Q: A phenylalanine on a loop stands out at this site on phosphoenolpyruvate synthase from Actinomycetes. The target sequence is: MSDNAFVVRDVQQPGFVTTEAAYREFVRAARLRPLIATQLRRLREGADLVAVGAAIRTAYFDAQMPAEIAAALEEASAGLGEPDAELVVGSVVPGDQLDEFLTGPHQIFVGVSGQRALQAAVKRCWGSLFNDRAIIYREVRDIDHLTVDLAVRIEPMATTTTDRAAEADLQDASVG

The starting design, a 63-residue minibinder, is: REIEIELPGKIFIVDVNDPEDIQRTLALMYSVLRESGYTNREAFKILREVLEEILDEYEESLR

Structure prediction before any mutation:
Amino acid sequence: MSDNAFVVRDVQQPGFVTTEAAYREFVRAARLRPLIATQLRRLREGADLVAVGAAIRTAYFDAQMPAEIAAALEEASAGLGEPDAELVVGSVVPGDQLDEFLTGPHQIFVGVSGQRALQAAVKRCWGSLFNDRAIIYREVRDIDHLTVDLAVRIEPMATTTTDRAAEADLQDASVG
Amino acid sequence: REIEIELPGKIFIVDVNDPEDIQRTLALMYSVLRESGYTNREAFKILREVLEEILDEYEESLR
């Protein structure tokens, strides 16, 4: 199951990446688009950006992971080690140009163990598309918030640069 | 490369080669503009011009 609509193993290191299609299916199944549109309308009417962002991110976290995506995550993660092995879960920024970097969220979670925690971390990464900084950037650039999507990378825990970066990011990442 | 950006009543210094600093600084500027009475729409319009300046300086820094 290395390659399907929701998960690909096409990485240079052990691990896998959820696809943009997985993100779009999550948003569709959870019916998040009308909620996002409502909150963005409130923002334009003068609502507090922090409250708007929090409402959207809470909806992401509270939504149920679709069964097909949950199964894809479970199967792909089983290939990385024991069921309780610790994982690193982080958002993937497409491209290497500054403006591409500024468009995407930068959320990393370390020490993720078990399917429940894995699904929660993936939803948190998806929801980080609506961190305050990301909302501000898209408004500044006049980018349609409903056209964005996100890939999430899942890797085995290791004593590498990822561990140090993840600790620093976790201390700041909730603002995004 | 650090540049100064002046908004009414406040000066910000931003490293145009540090994407995290750019995002953080835009968020701080947004907060200052809102506290000063600008609407969300007005604040985002002002920050669009600021971001254009930041990106221009970033490109200059790559020479």

How do they meet?

A: Every structure and binding effect here is a prediction, not a measurement. That phenylalanine, target F101, lies against P19 in the binder's first helix, which also reaches target L102, R133 and I136. The binder's second helix runs from target L43 across V140 to L98. Each round mutates the parent, meaning the best design so far.

Q: Is there any binding benefit from P19W?

A: None. It's a predicted liability, and the parent stays. Binder P19 rests on target L98 and F101. Tryptophan keeps F101 but trades L98 for Q97, while binder Q23 loses its packing and backbone hydrogen bond with target L102. The bulky ring may nudge the first helix off this loop.

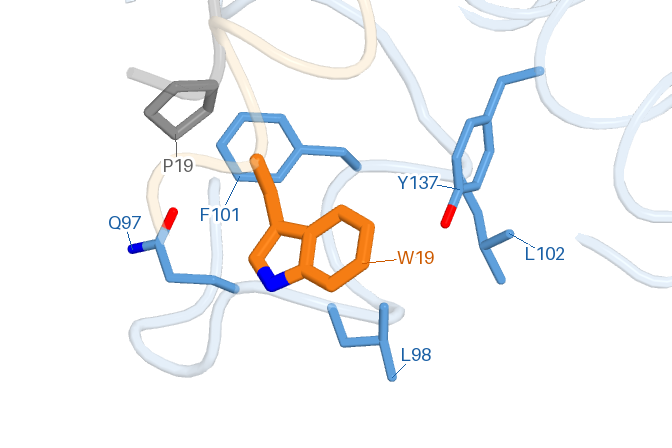
P19W near target Q97, L98, F101 and L102, with the old side chain gray, the new one orange and target residues blue. Dashes in these pictures mark polar contacts in a single prediction; the text counts only contacts that most of the models share.

Q: What's the likely effect of I13T/R41Q?

A: Likely a gain in binding, by the prediction, so both mutations carry forward. Binder position 13, on the second strand, has no lasting target contact either way. On the second helix, Q41 brushes target R44 and E139, where R41 had no stable contact. Binder E20 loses its salt bridge to target R133. Removing a positive charge near target R44 might help, but the contacts don't clearly explain the gain, and neither mutation can be credited alone.

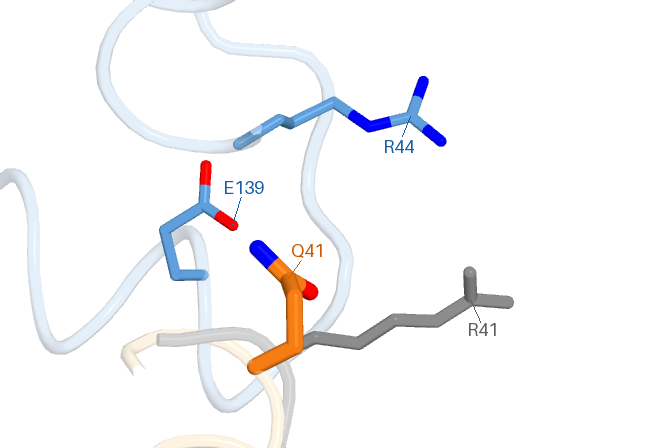
R41Q beside target R44 and E139.

Q: With R34H/N40V, does the binder become less sticky toward the target?

A: Yes, far less sticky in the model, and the parent stays. In the first helix, H34 grazes target G46, as R34 does in this parent. In the second, N40 hydrogen-bonds to the backbone of target L43 and A47. Valine's side chain cannot, and leans on target R44 instead. Binder F44 also leaves target L43 and L49. Losing the amide is a plausible cause, though it isn't isolated.

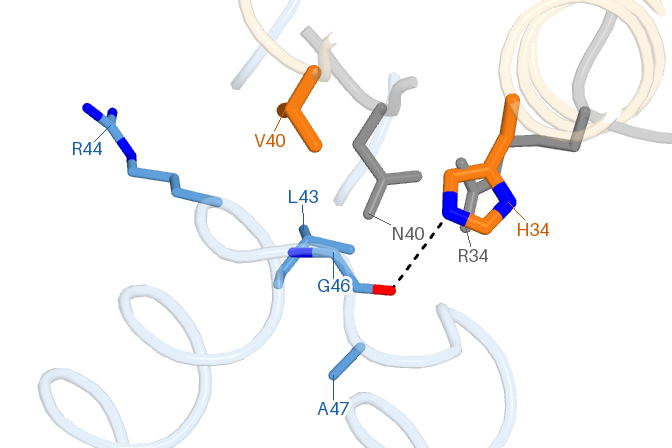
N40V and R34H with target L43, R44, G46 and A47.

Q: Tell me plainly whether Y30L/Q41K helps or harms binding.

A: It harms predicted binding badly and is dropped. Y30, in the binder's first helix, spans target L49 and I136, whereas leucine reaches only I136. K41 loses the glutamine's light contacts. Binder F44 comes off target L49 and I136, although binder L55 gains target L98. The tyrosine ring may hold a hydrophobic cluster together.

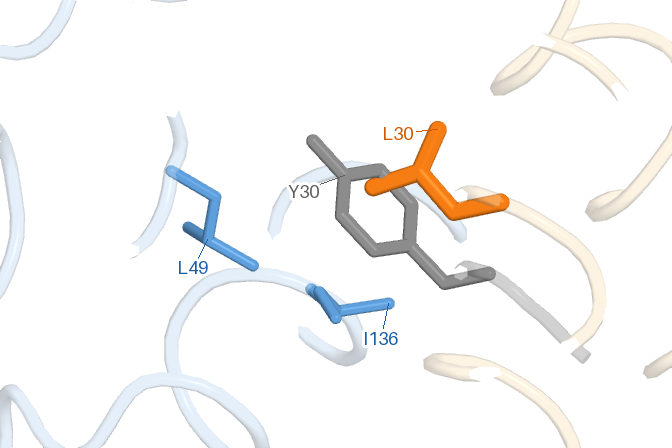
Y30L with target L49 and I136.

Q: Does R24D/R34I bring any binding benefit?

A: No benefit and no harm are predicted, so the parent stays. In the first helix, D24 forms a salt bridge with target R133, replacing arginine packed against arginine. I34 gives up a faint contact with target G46. Pairing opposite charges looks attractive, but the mutations together yield no net gain.

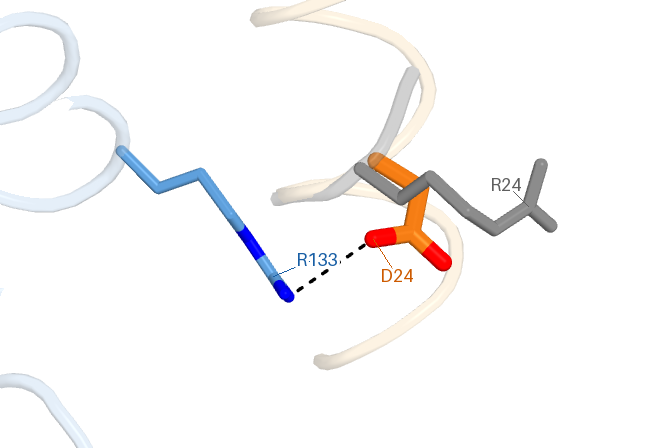
R24D beside target R133.

Q: What effect is Q23L/R48Q likely to have?

A: A gain in binding is expected, and this becomes the parent. Binder Q23 lay against target L102 and R133, hydrogen-bonding to the L102 backbone. Leucine instead nestles among target F101, G104, P105 and Y137. In the second helix, Q48 only skims target V140, losing the arginine's hydrogen bonds to the backbone of E139 and V140.

Neighbors adjust too. Binder P19 and I22 leave target L98, and I22 trades target L102 for F101. Binder L26 gains target I136, and binder E20 bonds to the backbone of target H106. A better nonpolar fit along the first helix may outweigh the lost hydrogen bonds, though the mutations' effects can't be separated.

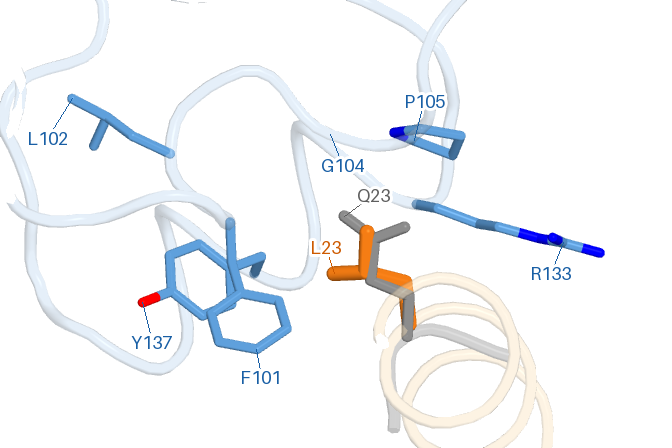
Q23L among target F101, L102, G104, P105, R133 and Y137.

Q: Does Y30I/Q41D make the binder less sticky?

A: Yes, much less sticky by prediction, so the parent stays. I30 holds neither target L49 nor I136, and D41 grazes target R44 but no longer E139. Binder F44 loses target L49 and binder E20 loses target H106, while binder Q48 settles on target V140. Like leucine, isoleucine seems too short to replace the tyrosine.

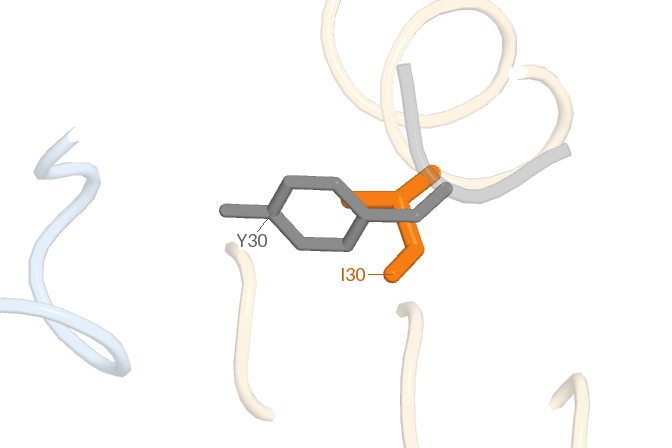
Y30I, with the old binder laid onto the new pose and no target residue close enough to draw.

Q: Plainly, does L23A/R34Q help or harm?

A: It does great harm to modelled binding and is dropped. Alanine gives up the leucine's pocket and merely brushes target R133. Binder L26 loses target I136, binder F44 swaps target L49 for L43, and binder R24 sits near the like-charged target R133. Q34 gains a hydrogen bond to target D48, and binder E20 trades target H106 for a salt bridge with R133. These polar gains apparently cannot replace the lost packing.

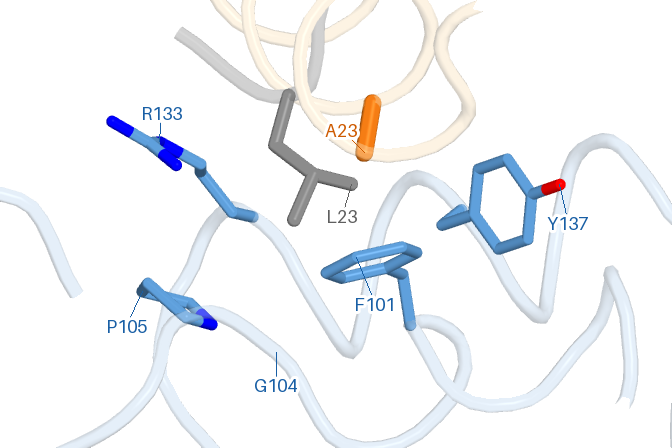
L23A with target F101, G104, P105, R133 and Y137.

Q: Any binding benefit from E20D?

A: Yes, a predicted benefit, and D20 joins the parent. In the first helix, E20 lay on target P105 and hydrogen-bonded to the H106 backbone. The shorter aspartate just touches target R133, and binder F44 regains target L43. This mutation earns the credit alone, but its own contacts don't explain why. Perhaps it lets the binder seat more comfortably.

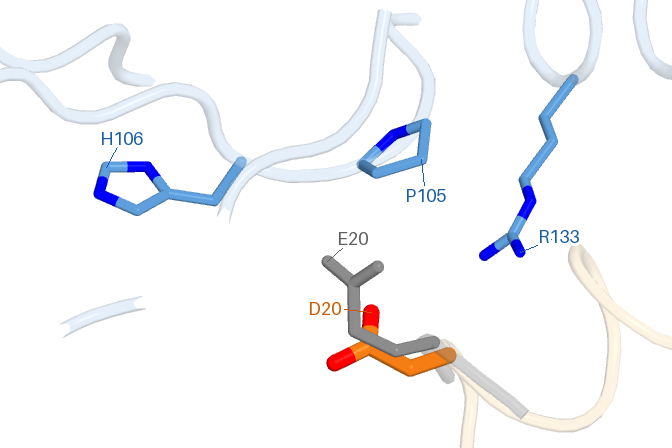
E20D near target P105, H106 and R133.

Q: What's the likely effect of K45E?

A: Likely no real change in computed binding, and the parent stays. Neither side chain at this second-helix position keeps contact with the target, which probably explains why reversing the charge matters so little.

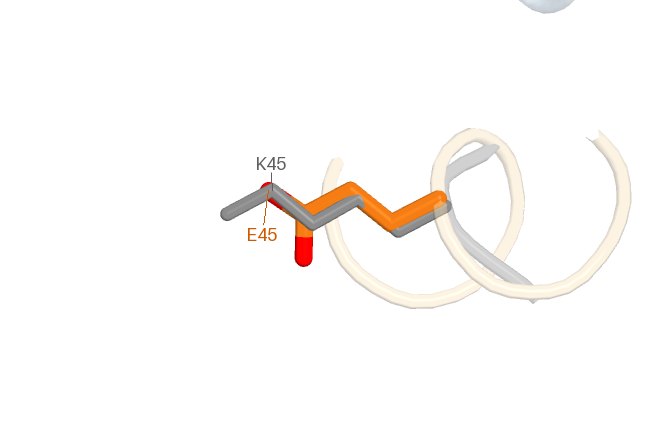
K45E, with no target residue near enough to draw.

Q: Is the R34W/Q41E variant less sticky toward the target?

A: Yes, it's predicted to be less sticky and isn't kept. Binder R34 skims target G46 and A47, whereas tryptophan lies against target D48. E41 loses the light touch on target R44 and E139. Farther off, binder L23 loses target P105, and binder L26 loses target I136 and Y137, suggesting that the first helix sits less well.

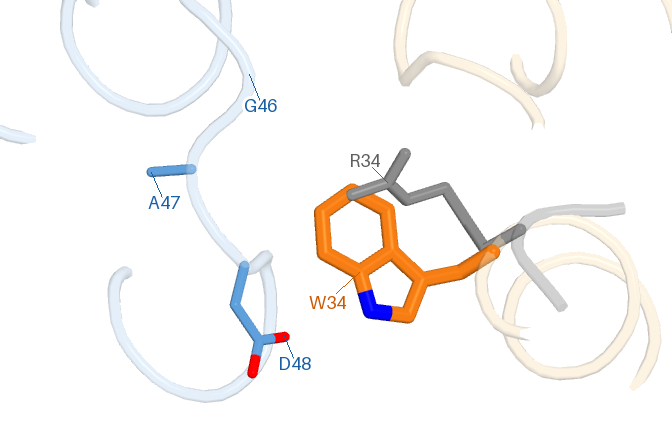
R34W beside target G46, A47 and D48.

Q: Tell me whether P19F/F44K helps or harms.

A: It harms predicted binding, so the parent stays. F19 adds target E100 and G104 to the proline's contact with F101. K44 keeps target E139 and forms a salt bridge with D142, but abandons target L43 and L49. Binder Y30 also loses target L49, and binder N40 loses its backbone bonds. Binder A27 gains target R133 and I136, and binder R34 bonds to the target L43 backbone, seemingly too little to repair the cluster.

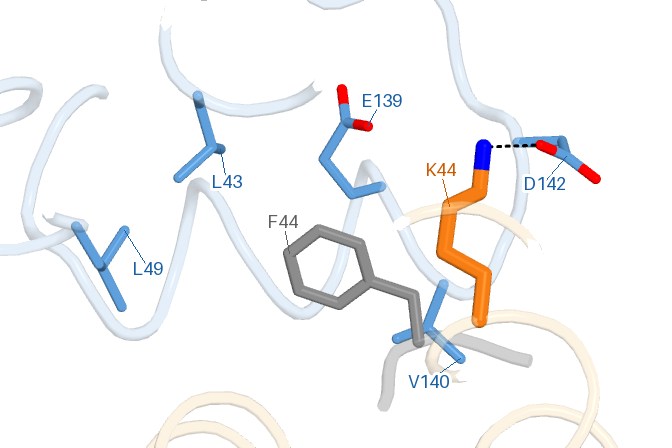
F44K with target L43, L49, E139, V140 and D142.

Q: Does binding benefit at all from L23W/N40F?

A: No. It's a severe predicted liability and is dropped. The variant has no reliable placement on the target, so its contacts are unknown. Tryptophan may overfill the leucine's pocket by target G104 and P105, and phenylalanine cannot supply the asparagine's hydrogen bonds.

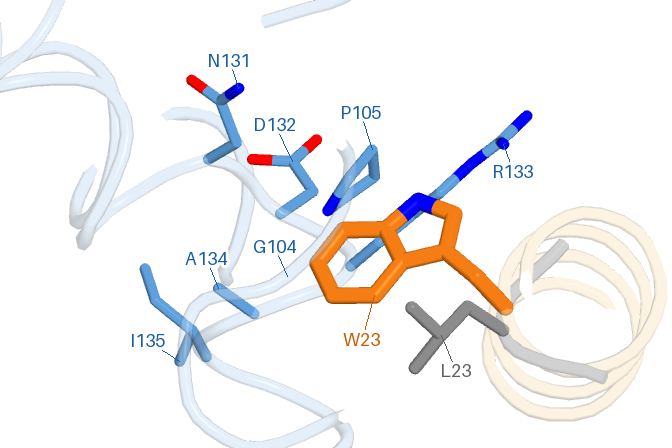
L23W, with the variant laid onto the earlier design's pose, near target G104, P105 and N131 through I135.

Q: What should I expect from R24E/L51R?

A: Likely a loss in modelled binding, and the parent stays. E24 only grazes target R133, where R24 packed. In the second helix, R51 keeps the leucine's contacts with target Y137, V140 and R141, adding a hydrogen bond to Y137 and a salt bridge to target D99, but it brings positive charge close to R141. Binder P19 and I22 gain target L98, and binder D20 pairs with target R133. However, binder I22 and L23 leave target F101, and L23 also leaves G104. Repulsion and displaced packing may outweigh the new bonds.

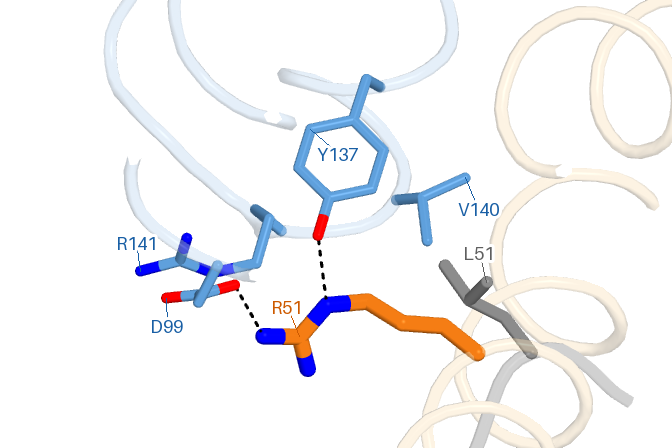
L51R with target D99, Y137, V140 and R141.

Q: With I22W/L51K, does the binder lose stickiness?

A: Yes, a great deal in the prediction, so the parent stays. Binder I22 rested on target F101, and binder L51 on target Y137, V140 and R141. The variant can't be positioned with confidence, so crowding at F101 and repulsion from R141 are only guesses.

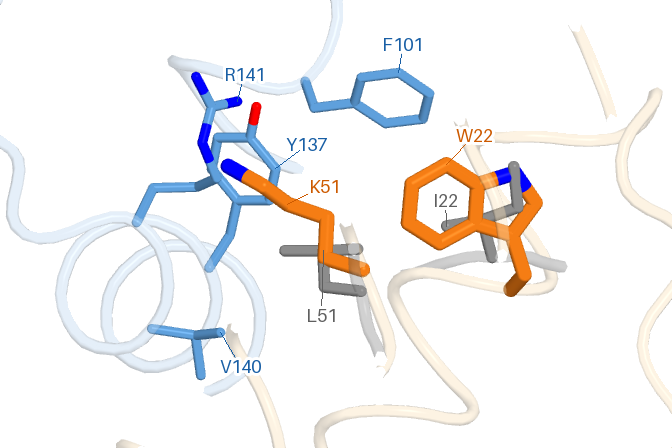
L51K and I22W, with the variant laid onto the earlier design's pose, near target F101, Y137, V140 and R141.

Q: Put plainly, does R34K/Q41M help or harm?

A: Neither, really, in predicted binding, and the parent stays. K34 loses faint contacts with target G46 and A47. M41 lies against target R44, where glutamine brushed R44 and E139. Both positions seem peripheral enough to tolerate these swaps.

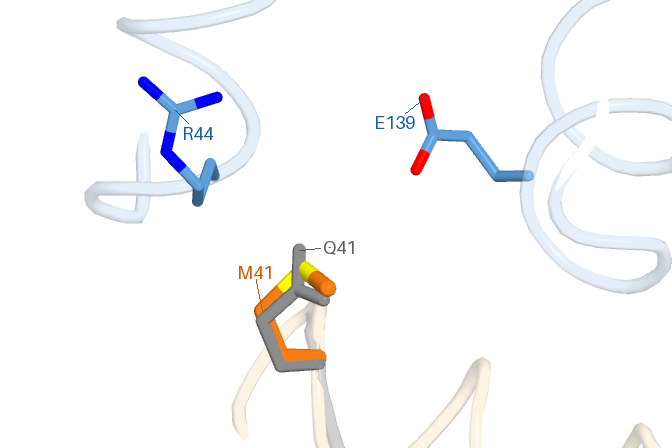
Q41M beside target R44 and E139.

Q: Is there a binding benefit from N40L/Q48V?

A: None. It's a large predicted liability and is dropped. In the parent, N40 bonds to the backbone of target L43 and A47, and Q48 rests on target V140. No trustworthy arrangement emerges for the variant. Leucine is about asparagine's size but lacks its amide, which again suggests those bonds matter, though Q48V may contribute.

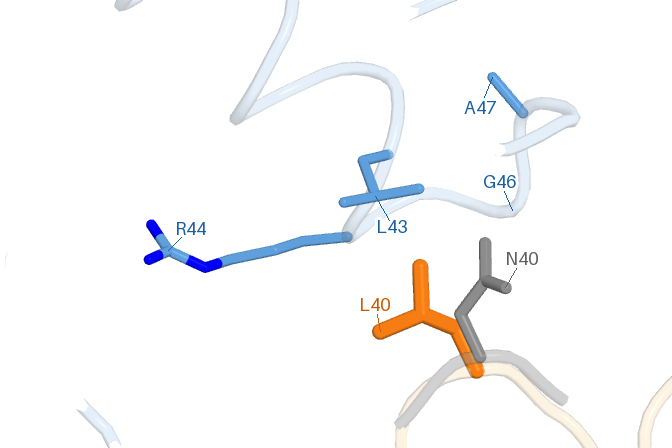
N40L, with the variant laid onto the earlier design's pose, near target L43, R44, G46 and A47.

Q: Which design comes out best?

A: The one carrying I13T/E20D/Q23L/R41Q/R48Q. It is predicted to bind far better than the start, with a confidently modelled interface. Its sequence is: REIEIELPGKIFTVDVNDPDDILRTLALMYSVLRESGYTNQEAFKILQEVLEEILDEYEESLR

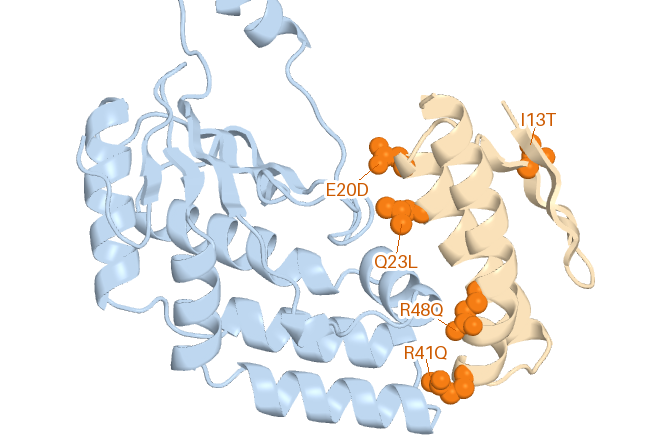
The whole final complex, with the target pale blue, the binder pale orange and side chains that differ from the start as orange spheres.

Q: So what does this target want from a binder?

A: The predictions favor nonpolar packing across both helices, plus a polar anchor. Binder L23 fits among target F101, G104, P105 and Y137, with binder P19, I22, L55 and Y58 also around F101. Binder L26, L47 and L51 cover the target helix from I136 to R141. The aromatic binder residues Y30 and F44 meet at target L49, and the amide of binder N40 holds the nearby target backbone. At binder position 20, aspartate is favored over glutamate.

They disfavor variants with alanine or tryptophan at binder position 23, smaller aliphatic side chains at 30, nonpolar ones at 40, positive charge at 44 or 51, or large rings at 19 or 22. Most of these come from paired mutations, so individual blame is an inference. Binder position 45 tolerates a charge reversal, and 34 and 41 accept some swaps. In these models, a new salt bridge is a poor trade for the packing around binder positions 23 and 44.